Editing a minibinder against a DUF2750 domain-containing protein

The surface covered by the binder lay on a DUF2750 domain-containing protein from Alteromonadaceae. It combined a helical stretch, rich in charged side chains, with neighbouring hydrophobic residues from strand and loop. The binder was a helical miniprotein of 88 residues. All structures and binding outcomes described here came from a predictive model, not from measurement.

Target sequence: MSSQALIDANDRLTTKQRYQSFIEQARKAQQVWTLSDEQGCLIIETGDEKVLLLWSEQALAEHWASKDHANFKALAISLSDLTEKWLPGMANDGFDLAVAPSFAGEGTIVAPLDLADELSSGKIK

Starting binder: SAIERAKELARMLENGEGDIKEVAREIRENVEKFREEAEKSEELRKVYDMVISFARDLEKGIPNYPGLGWQIRMLKKYIEELEELLSQ

In silico complex, binder last:
């Protein structure tokens, strides 16, 4: 599937469907993607929330970044690193995740330990 | 001693001192001297593996992200636990 076809298919999904797809694809691929530059990972502050953005596919992260964050590059995180190190550390430091944002709709905001549980079990909360 | 050096290096990481990748490499090298001793009990091996895993991640140069400080604190904590178990 071409990157554009993947992006187009993803844009037809609802926010909940993108979250479900993210869980399924992250478990299948055993990795997820975020955005980073030389200074560190992109963090978005919205209201009282500070979030790290996650996607299941490199092309989805790159497409989202291309509009307003073109200086950021996709960074792969293995599922084991994510669940064993990143998510516990983010829970301790008070950060959440925004999962699968697209130009068609916002991402799902999820607490780190809830996301770790769903990735381990495969169940959608 | 190797464990005392690893503890000092972990304090350096916590204080933002030195190059993270190089300090983490030195931590791993010192802790690896206990590889054979770590195989003597399941509890010791688990803590040894945690130290090595956290050190290797830092050595690879993971990006600055919101949980990095916690990873450094956990590395330091596991090194201290390793020292305690080795002293038994």
């Amino acid at each position: 599937m071409s990157s554009q076809a993947l992006i187009d298919a993803n844009d037809r999904l609802t926010t909940k469907q993108r979250y479900q797809s993210f869980i399924e694809q992250a478990r299948k691929a055993q990795q997820v993607w975020t955005l980073s530059d030389e200074q560190g990972c992109l963090i978005i502050e919205t209201g009282d929330e500070k979030v790290l953005l996650l996607w299941s596919e490199q092309a989805l992260a790159e497409h989202w970044a291309s509009k307003d964050h073109a200086n950021f590059k996709a960074l792969a995180i293995s599922l084991s690193d994510l669940t064993e190190k990143w998510l516990p550390g983010m829970a301790n430091d008070g950060f959440d995740l925004a999962v699968a944002p697209s130009f068609a709709g916002e991402g799902t905001i999820v607490a780190p330990l809830d996301l770790a549980d769903e990735l381990s079990s495969g169940k959608i909360k | 001693s190797a464990i005392e050096r690893a503890k000092e290096l972990a304090r350096m990481l916590e204080n933002g001192e030195g190059d993270i990748k190089e300090v983490a490499r030195e931590i791993r090298e010192n802790v690896e001297k206990f590889r054979e001793e770590a195989e003597k009990s399941e509890e010791l091996r688990k803590v040894y593996d945690m130290v090595i895993s956290f050190a290797r991640d830092l050595e690879k140069g993971i990006p600055n992200y919101p949980g990095l400080g916690w990873q450094i604190r956990m590395l330091k904590k596991y090194i201290e636990e390793l020292e305690e178990l080795l002293s038994q």

At the start, the binder's third helix met the target's Lys85 through a hydrogen bond from Ser53, packing from Phe54 and a salt bridge from Asp57. In the following loop, Tyr65 lay against the target's Trp86, and Pro66 against its Ile43 and Phe95. In the fourth helix, Trp70 rested on the target's Gly89 and Arg73 paired with its Asp93. Each round edited the best binder so far, called the template.

Round 1 combined Met50Lys in the third helix with Gln71Arg and Arg73Lys in the fourth. Of the old residues, only Arg73 had a steady partner, the target's Asp93. Judged against the template, the variant's predicted hold was far firmer, and it became the new template. Lys50 formed a salt bridge with the target's Glu84, Arg71 grazed Lys85 and Trp86, and Lys73 brushed Asn92. The binder also shifted, so that its Asn64 hydrogen-bonded to the backbone of the target's Cys41, and the backbone of its Leu68 and Gly69 to Asp93. The new charge pair plausibly helped, but no edit was tested alone.

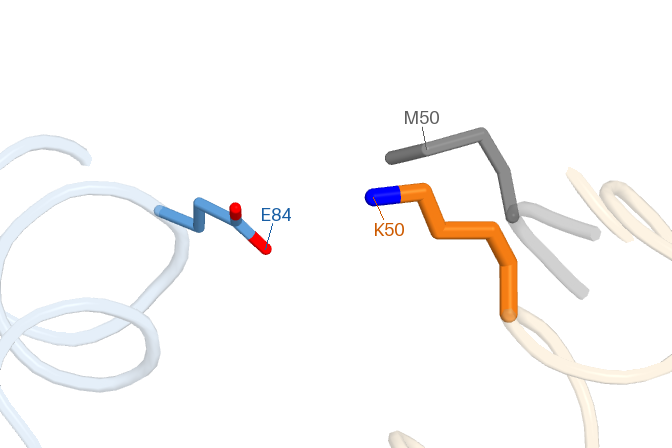
Met50Lys near the target's Glu84, with the old side chain gray, the new one orange and target residues blue. Only one of the repeated predictions is pictured each time, with dashes for its possible hydrogen bonds; some don't hold up in repeat predictions, and the text doesn't count them.

Round 2 tried Leu44Ala, at a third-helix position with no steady target contact. With this edit, the template was predicted to be roughly matched as a binder, and it stayed in place. Alanine made no contact either, so the interface probably had little use for this side chain.

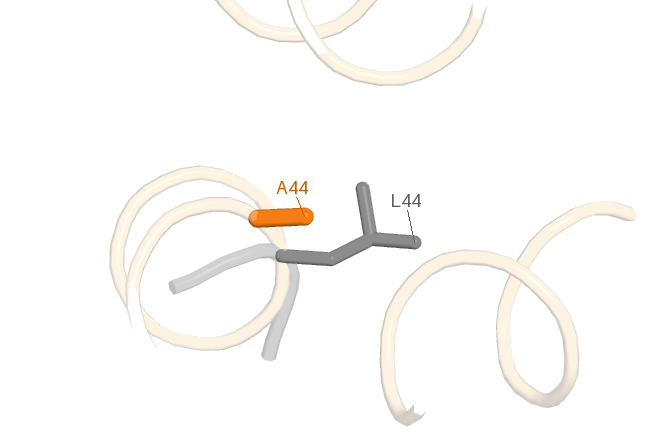
Leu44Ala, with no target residue close enough to draw.

Round 3 brought together Asp57Glu, Ile62Ala and Leu68Tyr. Asp57 had paired with the target's Lys85, Ile62 in the loop had touched Gly40, and the backbone of Leu68 had bonded to Asp93. Predicted affinity went sharply down, and the model could not place the variant reliably. A longer acid, a smaller loop residue or a bulky new ring could each have spoiled the fit.

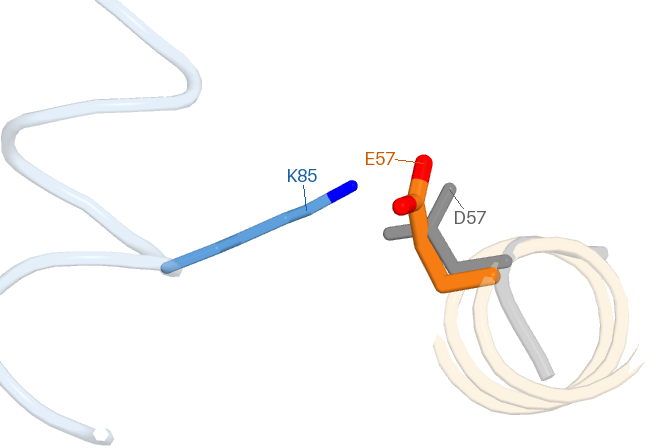
Asp57Glu beside the target's Lys85.

Round 4 made Phe34Tyr in the second helix, where the phenylalanine had no lasting contact with the target. By the model's reckoning, the variant was about as good a binder as the template, which was kept. Tyrosine also stayed clear of the target, apparently leaving its added hydroxyl nothing there to engage.

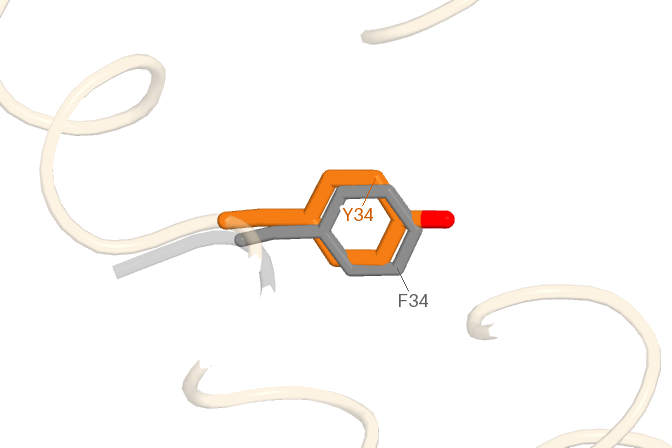
Phe34Tyr, with no target residue within drawing range.

Round 5 introduced Tyr65Pro in the loop. In the current template, Tyr65 no longer touched the target steadily. Once the binder acquired this edit, the complex was predicted to be far more stable, and the variant became the template. Pro65 made no steady contact itself, but Ile62 now packed against the target's Cys41, and Asp57 against Lys85, though close to the like-charged Asp81. The hydrogen bonds from Asn64, Leu68 and Gly69 disappeared. Proline restricts backbone rotation, so it may have held the loop in a shape that suited the target.

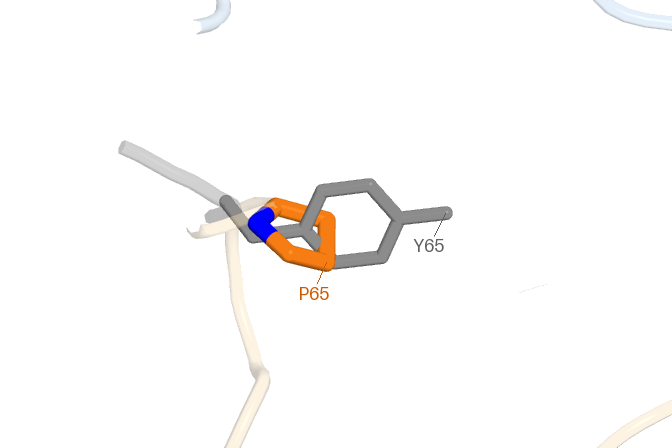
Tyr65Pro, with no target residue near enough to show.

Round 6 combined Ile62Val, Arg71Pro and Lys73His. Ile62 had rested on the target's Cys41 and Leu75, Arg71 had lain against Trp86, and Lys73 had skimmed Asn92. Against the template, the modelled grip was far looser, and no dependable arrangement emerged. Proline lacks the amide hydrogen that a helix uses, making it a suspect, although the other edits may have contributed.

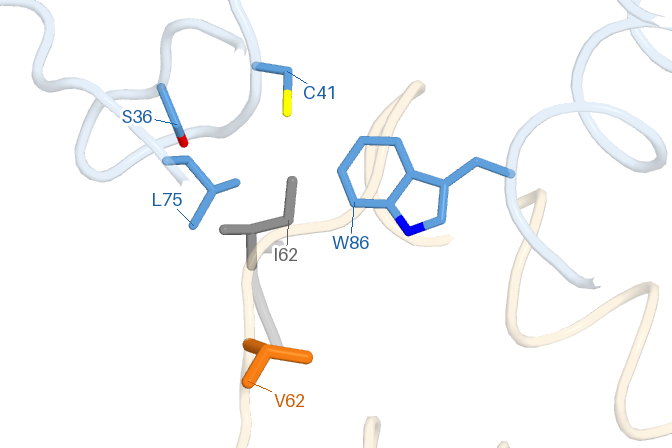
Ile62Val with the target's Ser36, Cys41, Leu75 and Trp86.

Round 7 tested Met74Ala, at a fourth-helix position without a steady partner on the target. The edit was expected to leave binding about level with the template, and it was not carried forward. Alanine likewise touched nothing steadily, suggesting that the methionine added little to the interface.

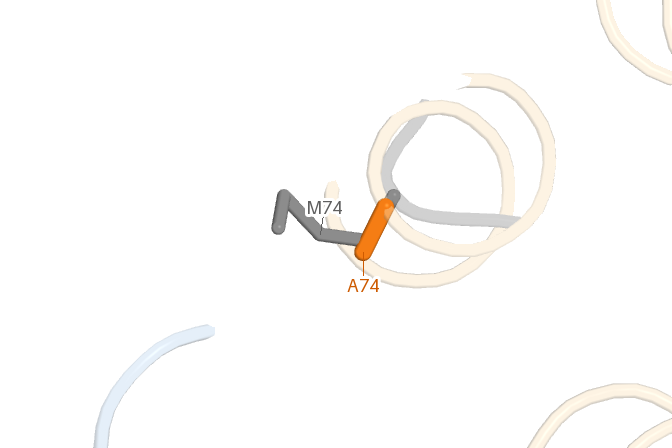
Met74Ala, with no target residue close enough to appear.

Round 8 made Pro66Val, replacing a loop residue nestled against the target's Trp86, Met90 and Phe95. The affinity prediction fell steeply. Valine kept Trp86 and Met90 but missed Phe95. The Lys50 salt bridge also went, as did the contacts of Ile62 with the target's Cys41 and Pro63 with its Gln39. Proline probably both fitted this hydrophobic patch and shaped the loop, which a branched side chain of similar size could not reproduce.

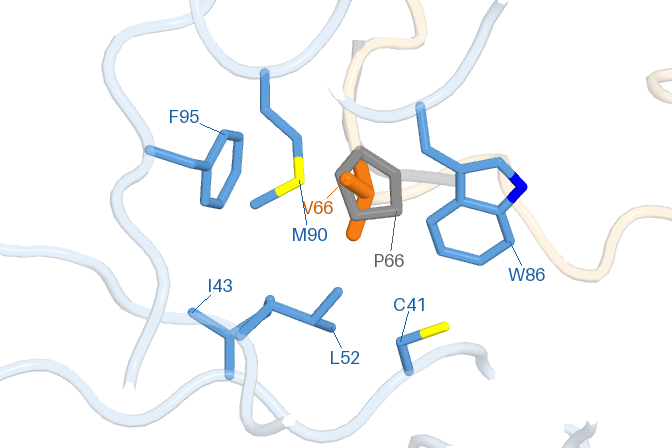
Pro66Val among the target's Cys41, Ile43, Leu52, Trp86, Met90 and Phe95.

Round 9 tried Gly67Thr in the loop, where the glycine backbone had hydrogen-bonded to the target's Asp93. The model rated the variant a far weaker binder than the template. Threonine pressed on the target's Trp86, Gly89 and Met90, while Arg71 settled against the like-charged Lys85. Lys50 lost Glu84, and Ile62 left Cys41 and Leu75. A side chain here seemed to wedge the binder out of position.

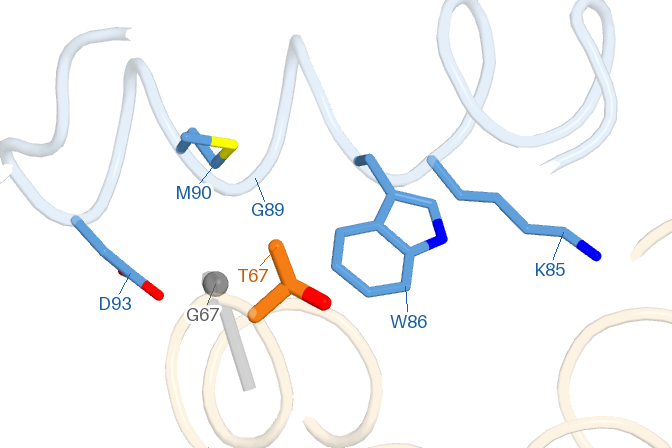
Gly67Thr with the target's Lys85, Trp86, Gly89, Met90 and Asp93.

Round 10 made Ser53Val in the third helix, at the serine that had hydrogen-bonded to the target's Lys85. With valine in place, the computed complex was far less stable. Val53 only grazed the lysine. Pro63 lost the target's Gly40 and Arg71 lost Trp86, although Pro66 reached Leu52 and Gly69 bonded to Asp93. The likely cost was the missing hydroxyl, since valine offers a charged amine no hydrogen bond.

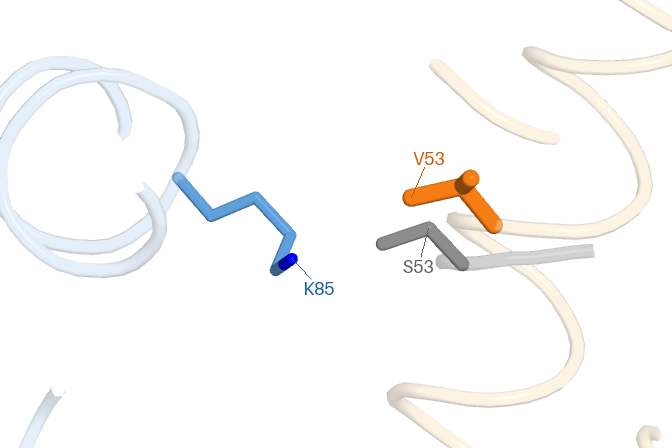
Ser53Val next to the target's Lys85.

Round 11 combined Lys50Tyr, Phe54Tyr and Gly67Tyr. The old residues had supplied the salt bridge to the target's Glu84, packing on Lys85 and the backbone bond to Asp93. Compared with the template, the predicted hold was much looser, with no trustworthy placement. Removing the charge and crowding the glycine site were both plausible causes.

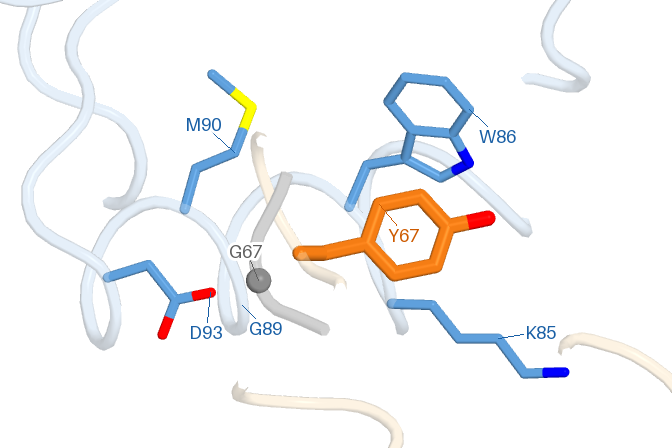
Gly67Tyr with the target's Lys85, Trp86, Gly89, Met90 and Asp93.

Round 12 joined Phe54Asp, Ile62Met and Gly67Tyr. Phe54 had leaned on the target's Lys85, Ile62 on Cys41 and Leu75, and Gly67 had bonded to Asp93. Given these edits, the template was predicted to remain by far the better binder. The variant's position was uncertain. Aspartate could in principle pair with lysine, but it gave up the ring's packing surface, and position 67 again carried bulk.

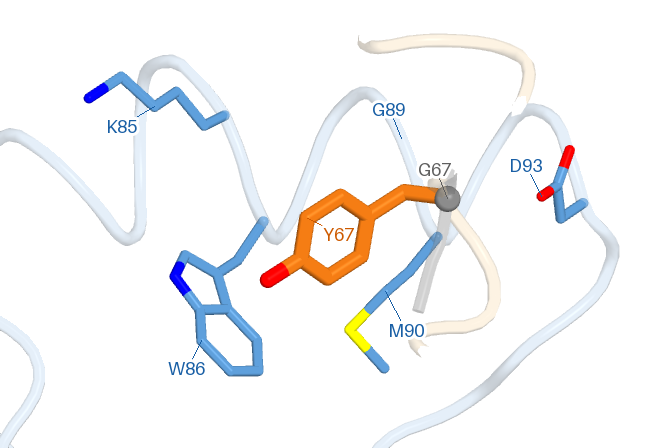
Gly67Tyr laid onto the template's pose, with the target's Lys85, Trp86, Gly89, Met90 and Asp93.

Round 13 made Leu68Ile, Gly69Pro and Arg71Gln in the fourth helix. Leu68 and Gly69 had lightly touched the target's Asp93, and Arg71 had packed against Trp86. Computed affinity dropped heavily, and the model found no convincing way to seat the binder. Branching and proline may have distorted the start of the helix, while the shorter glutamine may have fallen short of Trp86.

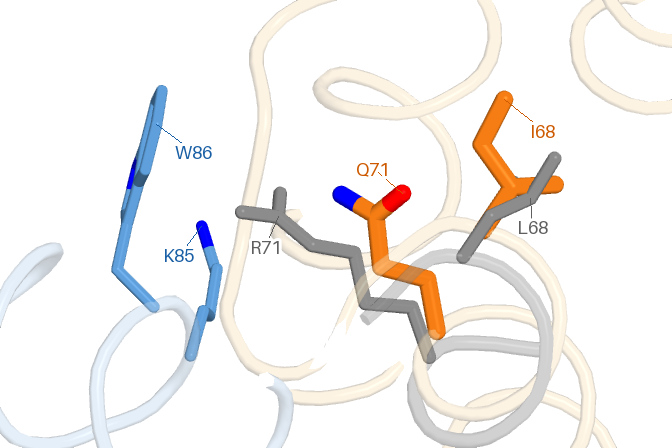
Arg71Gln and Leu68Ile laid onto the template's pose, with the target's Lys85 and Trp86.

Round 14 combined Asp57Trp, Arg71Tyr and Lys73Arg. Asp57 had paired with the target's Lys85 near Asp81, Arg71 had rested on Trp86, and Lys73 had brushed Asn92. In the model's estimate, the variant bound far more weakly than the template. Trp57 covered the target's Asp81, Lys85 and Trp86, and Tyr71 packed on Lys85 and bonded to its backbone. Arg73 formed a salt bridge with Asp93, the binder's Lys60 formed one with Asp81, and Pro63 met Glu38. These gains apparently did not repay the lost salt bridges of Asp57 and Lys50, or the departure of Ile62 from Cys41.

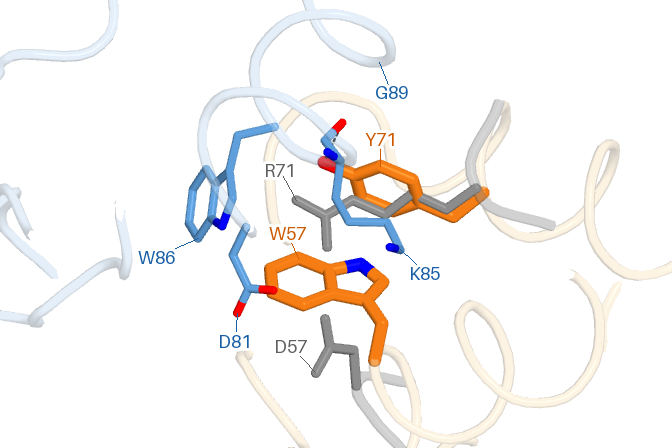
Asp57Trp and Arg71Tyr with the target's Asp81, Lys85, Trp86 and Gly89.

Round 15 tested Gly67Phe, at the glycine whose backbone had bonded to the target's Asp93. After this edit, the complex was expected to be much less stable. Phenylalanine kept that bond and packed on the target's Trp86, Gly89 and Met90, yet Lys50 lost Glu84, Asp57 stopped packing on Lys85, and Ile62 left Cys41. Since the bond survived, bulk looked like the problem, as it had with threonine.

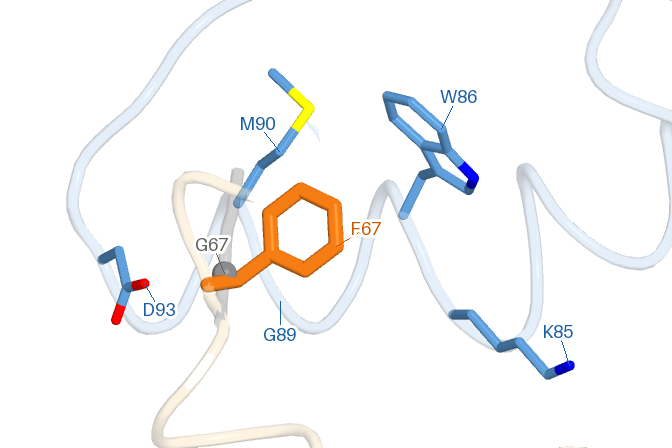
Gly67Phe with the target's Lys85, Trp86, Gly89, Met90 and Asp93.

Round 16 made Leu68Ala, at a residue that had only skimmed the target's Asp93. Set beside the template, the variant had a far looser predicted hold. Alanine made no steady contact, Lys50 lost its salt bridge, and Asp57 moved away from the target's Asp81. The leucine's slight contact did not explain so large a change, and it may instead have supported the binder's own structure.

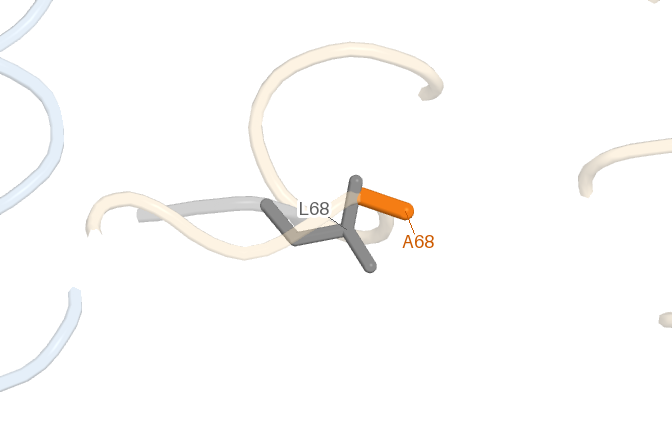
Leu68Ala, with no target residue near enough to draw.

Round 17 combined Phe54Val, Ile62Thr and Pro63Asp. Phe54 had packed on the target's Lys85, Ile62 on Cys41 and Leu75, and Pro63 on Gln39 and Gly40. With these edits, the template was expected to stay well ahead as a binder, and the variant could not be positioned with confidence. Each edit reduced nonpolar surface, and Asp63 may also have been repelled by the acidic target loop.

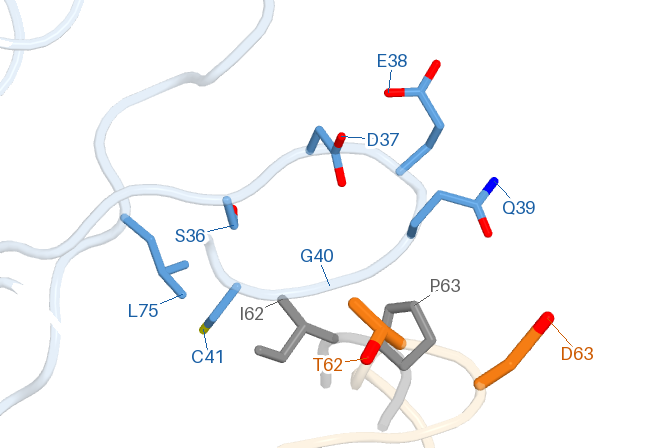
Ile62Thr and Pro63Asp laid onto the template's pose, with the target's Ser36 through Cys41 and Leu75.

Round 18 brought Phe54Ile, Pro66Ile and Arg71Glu together. Phe54 had touched the target's Lys85, Pro66 its Trp86, Met90 and Phe95, and Arg71 its Trp86. The affinity forecast was sharply lower, and no reliable complex was modelled. Isoleucine at 66 may have repeated valine's difficulty, but the lost ring and reversed charge prevented a single attribution.

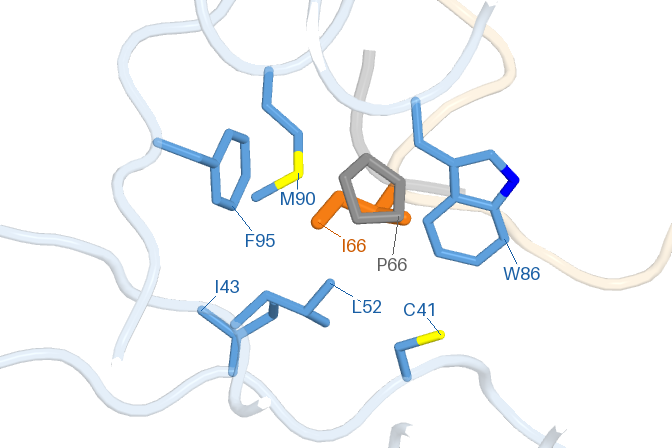
Pro66Ile among the target's Cys41, Ile43, Leu52, Trp86, Met90 and Phe95.

Round 19 combined Phe54Lys, Pro63Arg and Arg71Trp. These positions had packed on the target's Lys85, on Gln39 and Gly40, and on Trp86, respectively. As the model saw it, the variant was a much weaker binder than the template, and its placement was unresolved. Lys54 would have faced a like charge and Arg63 may have loosened the loop, though neither was tested separately.

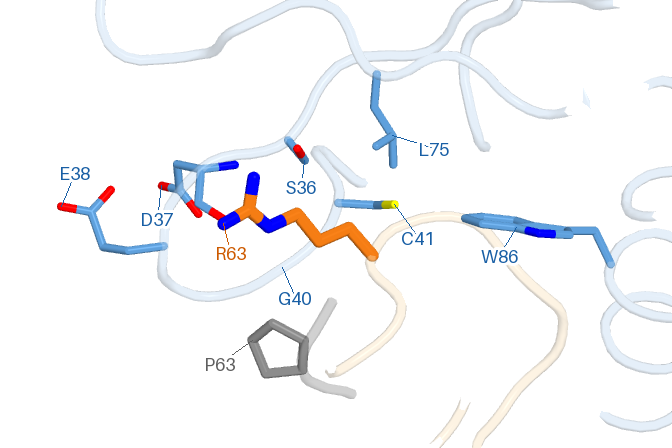
Pro63Arg laid onto the template's pose, with the target's Ser36, Asp37, Glu38, Gly40, Cys41, Leu75 and Trp86.

The best design was the template from round 5, carrying Met50Lys, Tyr65Pro, Gln71Arg and Arg73Lys. It was predicted to bind far better than the start, with a confidently modelled interface.

Final binder: SAIERAKELARMLENGEGDIKEVAREIRENVEKFREEAEKSEELRKVYDKVISFARDLEKGIPNPPGLGWRIKMLKKYIEELEELLSQ

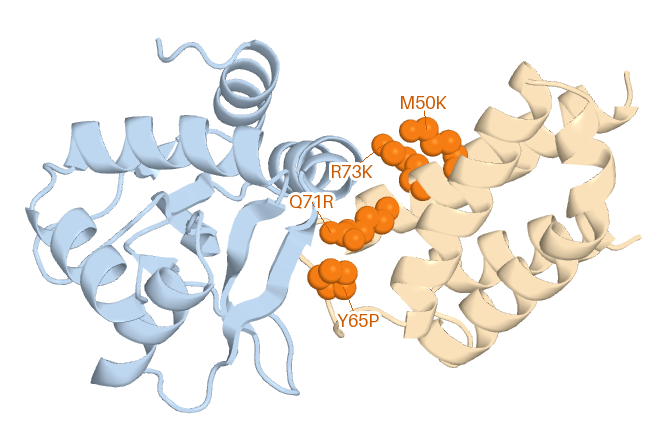
The whole final complex, with the target pale blue, the binder pale orange and side chains that differ from the start as orange spheres.

Along the target's helical face, the predictions favored a positive residue at binder position 50 opposite Glu84, and a hydroxyl at 53, an aromatic ring at 54 and an acid at 57 around Lys85. Trp70, which was never edited, covered the target's Lys85, Pro88, Gly89 and Asn92, while Arg71 lay on Trp86. In the binder's loop, they favored hydrophobic Ile62 against the target's Cys41 and Leu75, Pro63 against Gln39 and Gly40, proline at 65, Pro66 on Trp86, Met90 and Phe95, and glycine at 67 beside Asp93.

Single edits supported the choices at 53, 65, 66 and 67 and the leucine at 68, whereas the other preferences rested on contacts and combined edits. Positions 34, 44 and 74 tolerated the edits tried. The predictions argued against adding a side chain at 67, replacing Pro66, trimming Leu68, removing the hydroxyl at 53, or gaining new contacts at the expense of the Glu84 salt bridge and the packing on Cys41.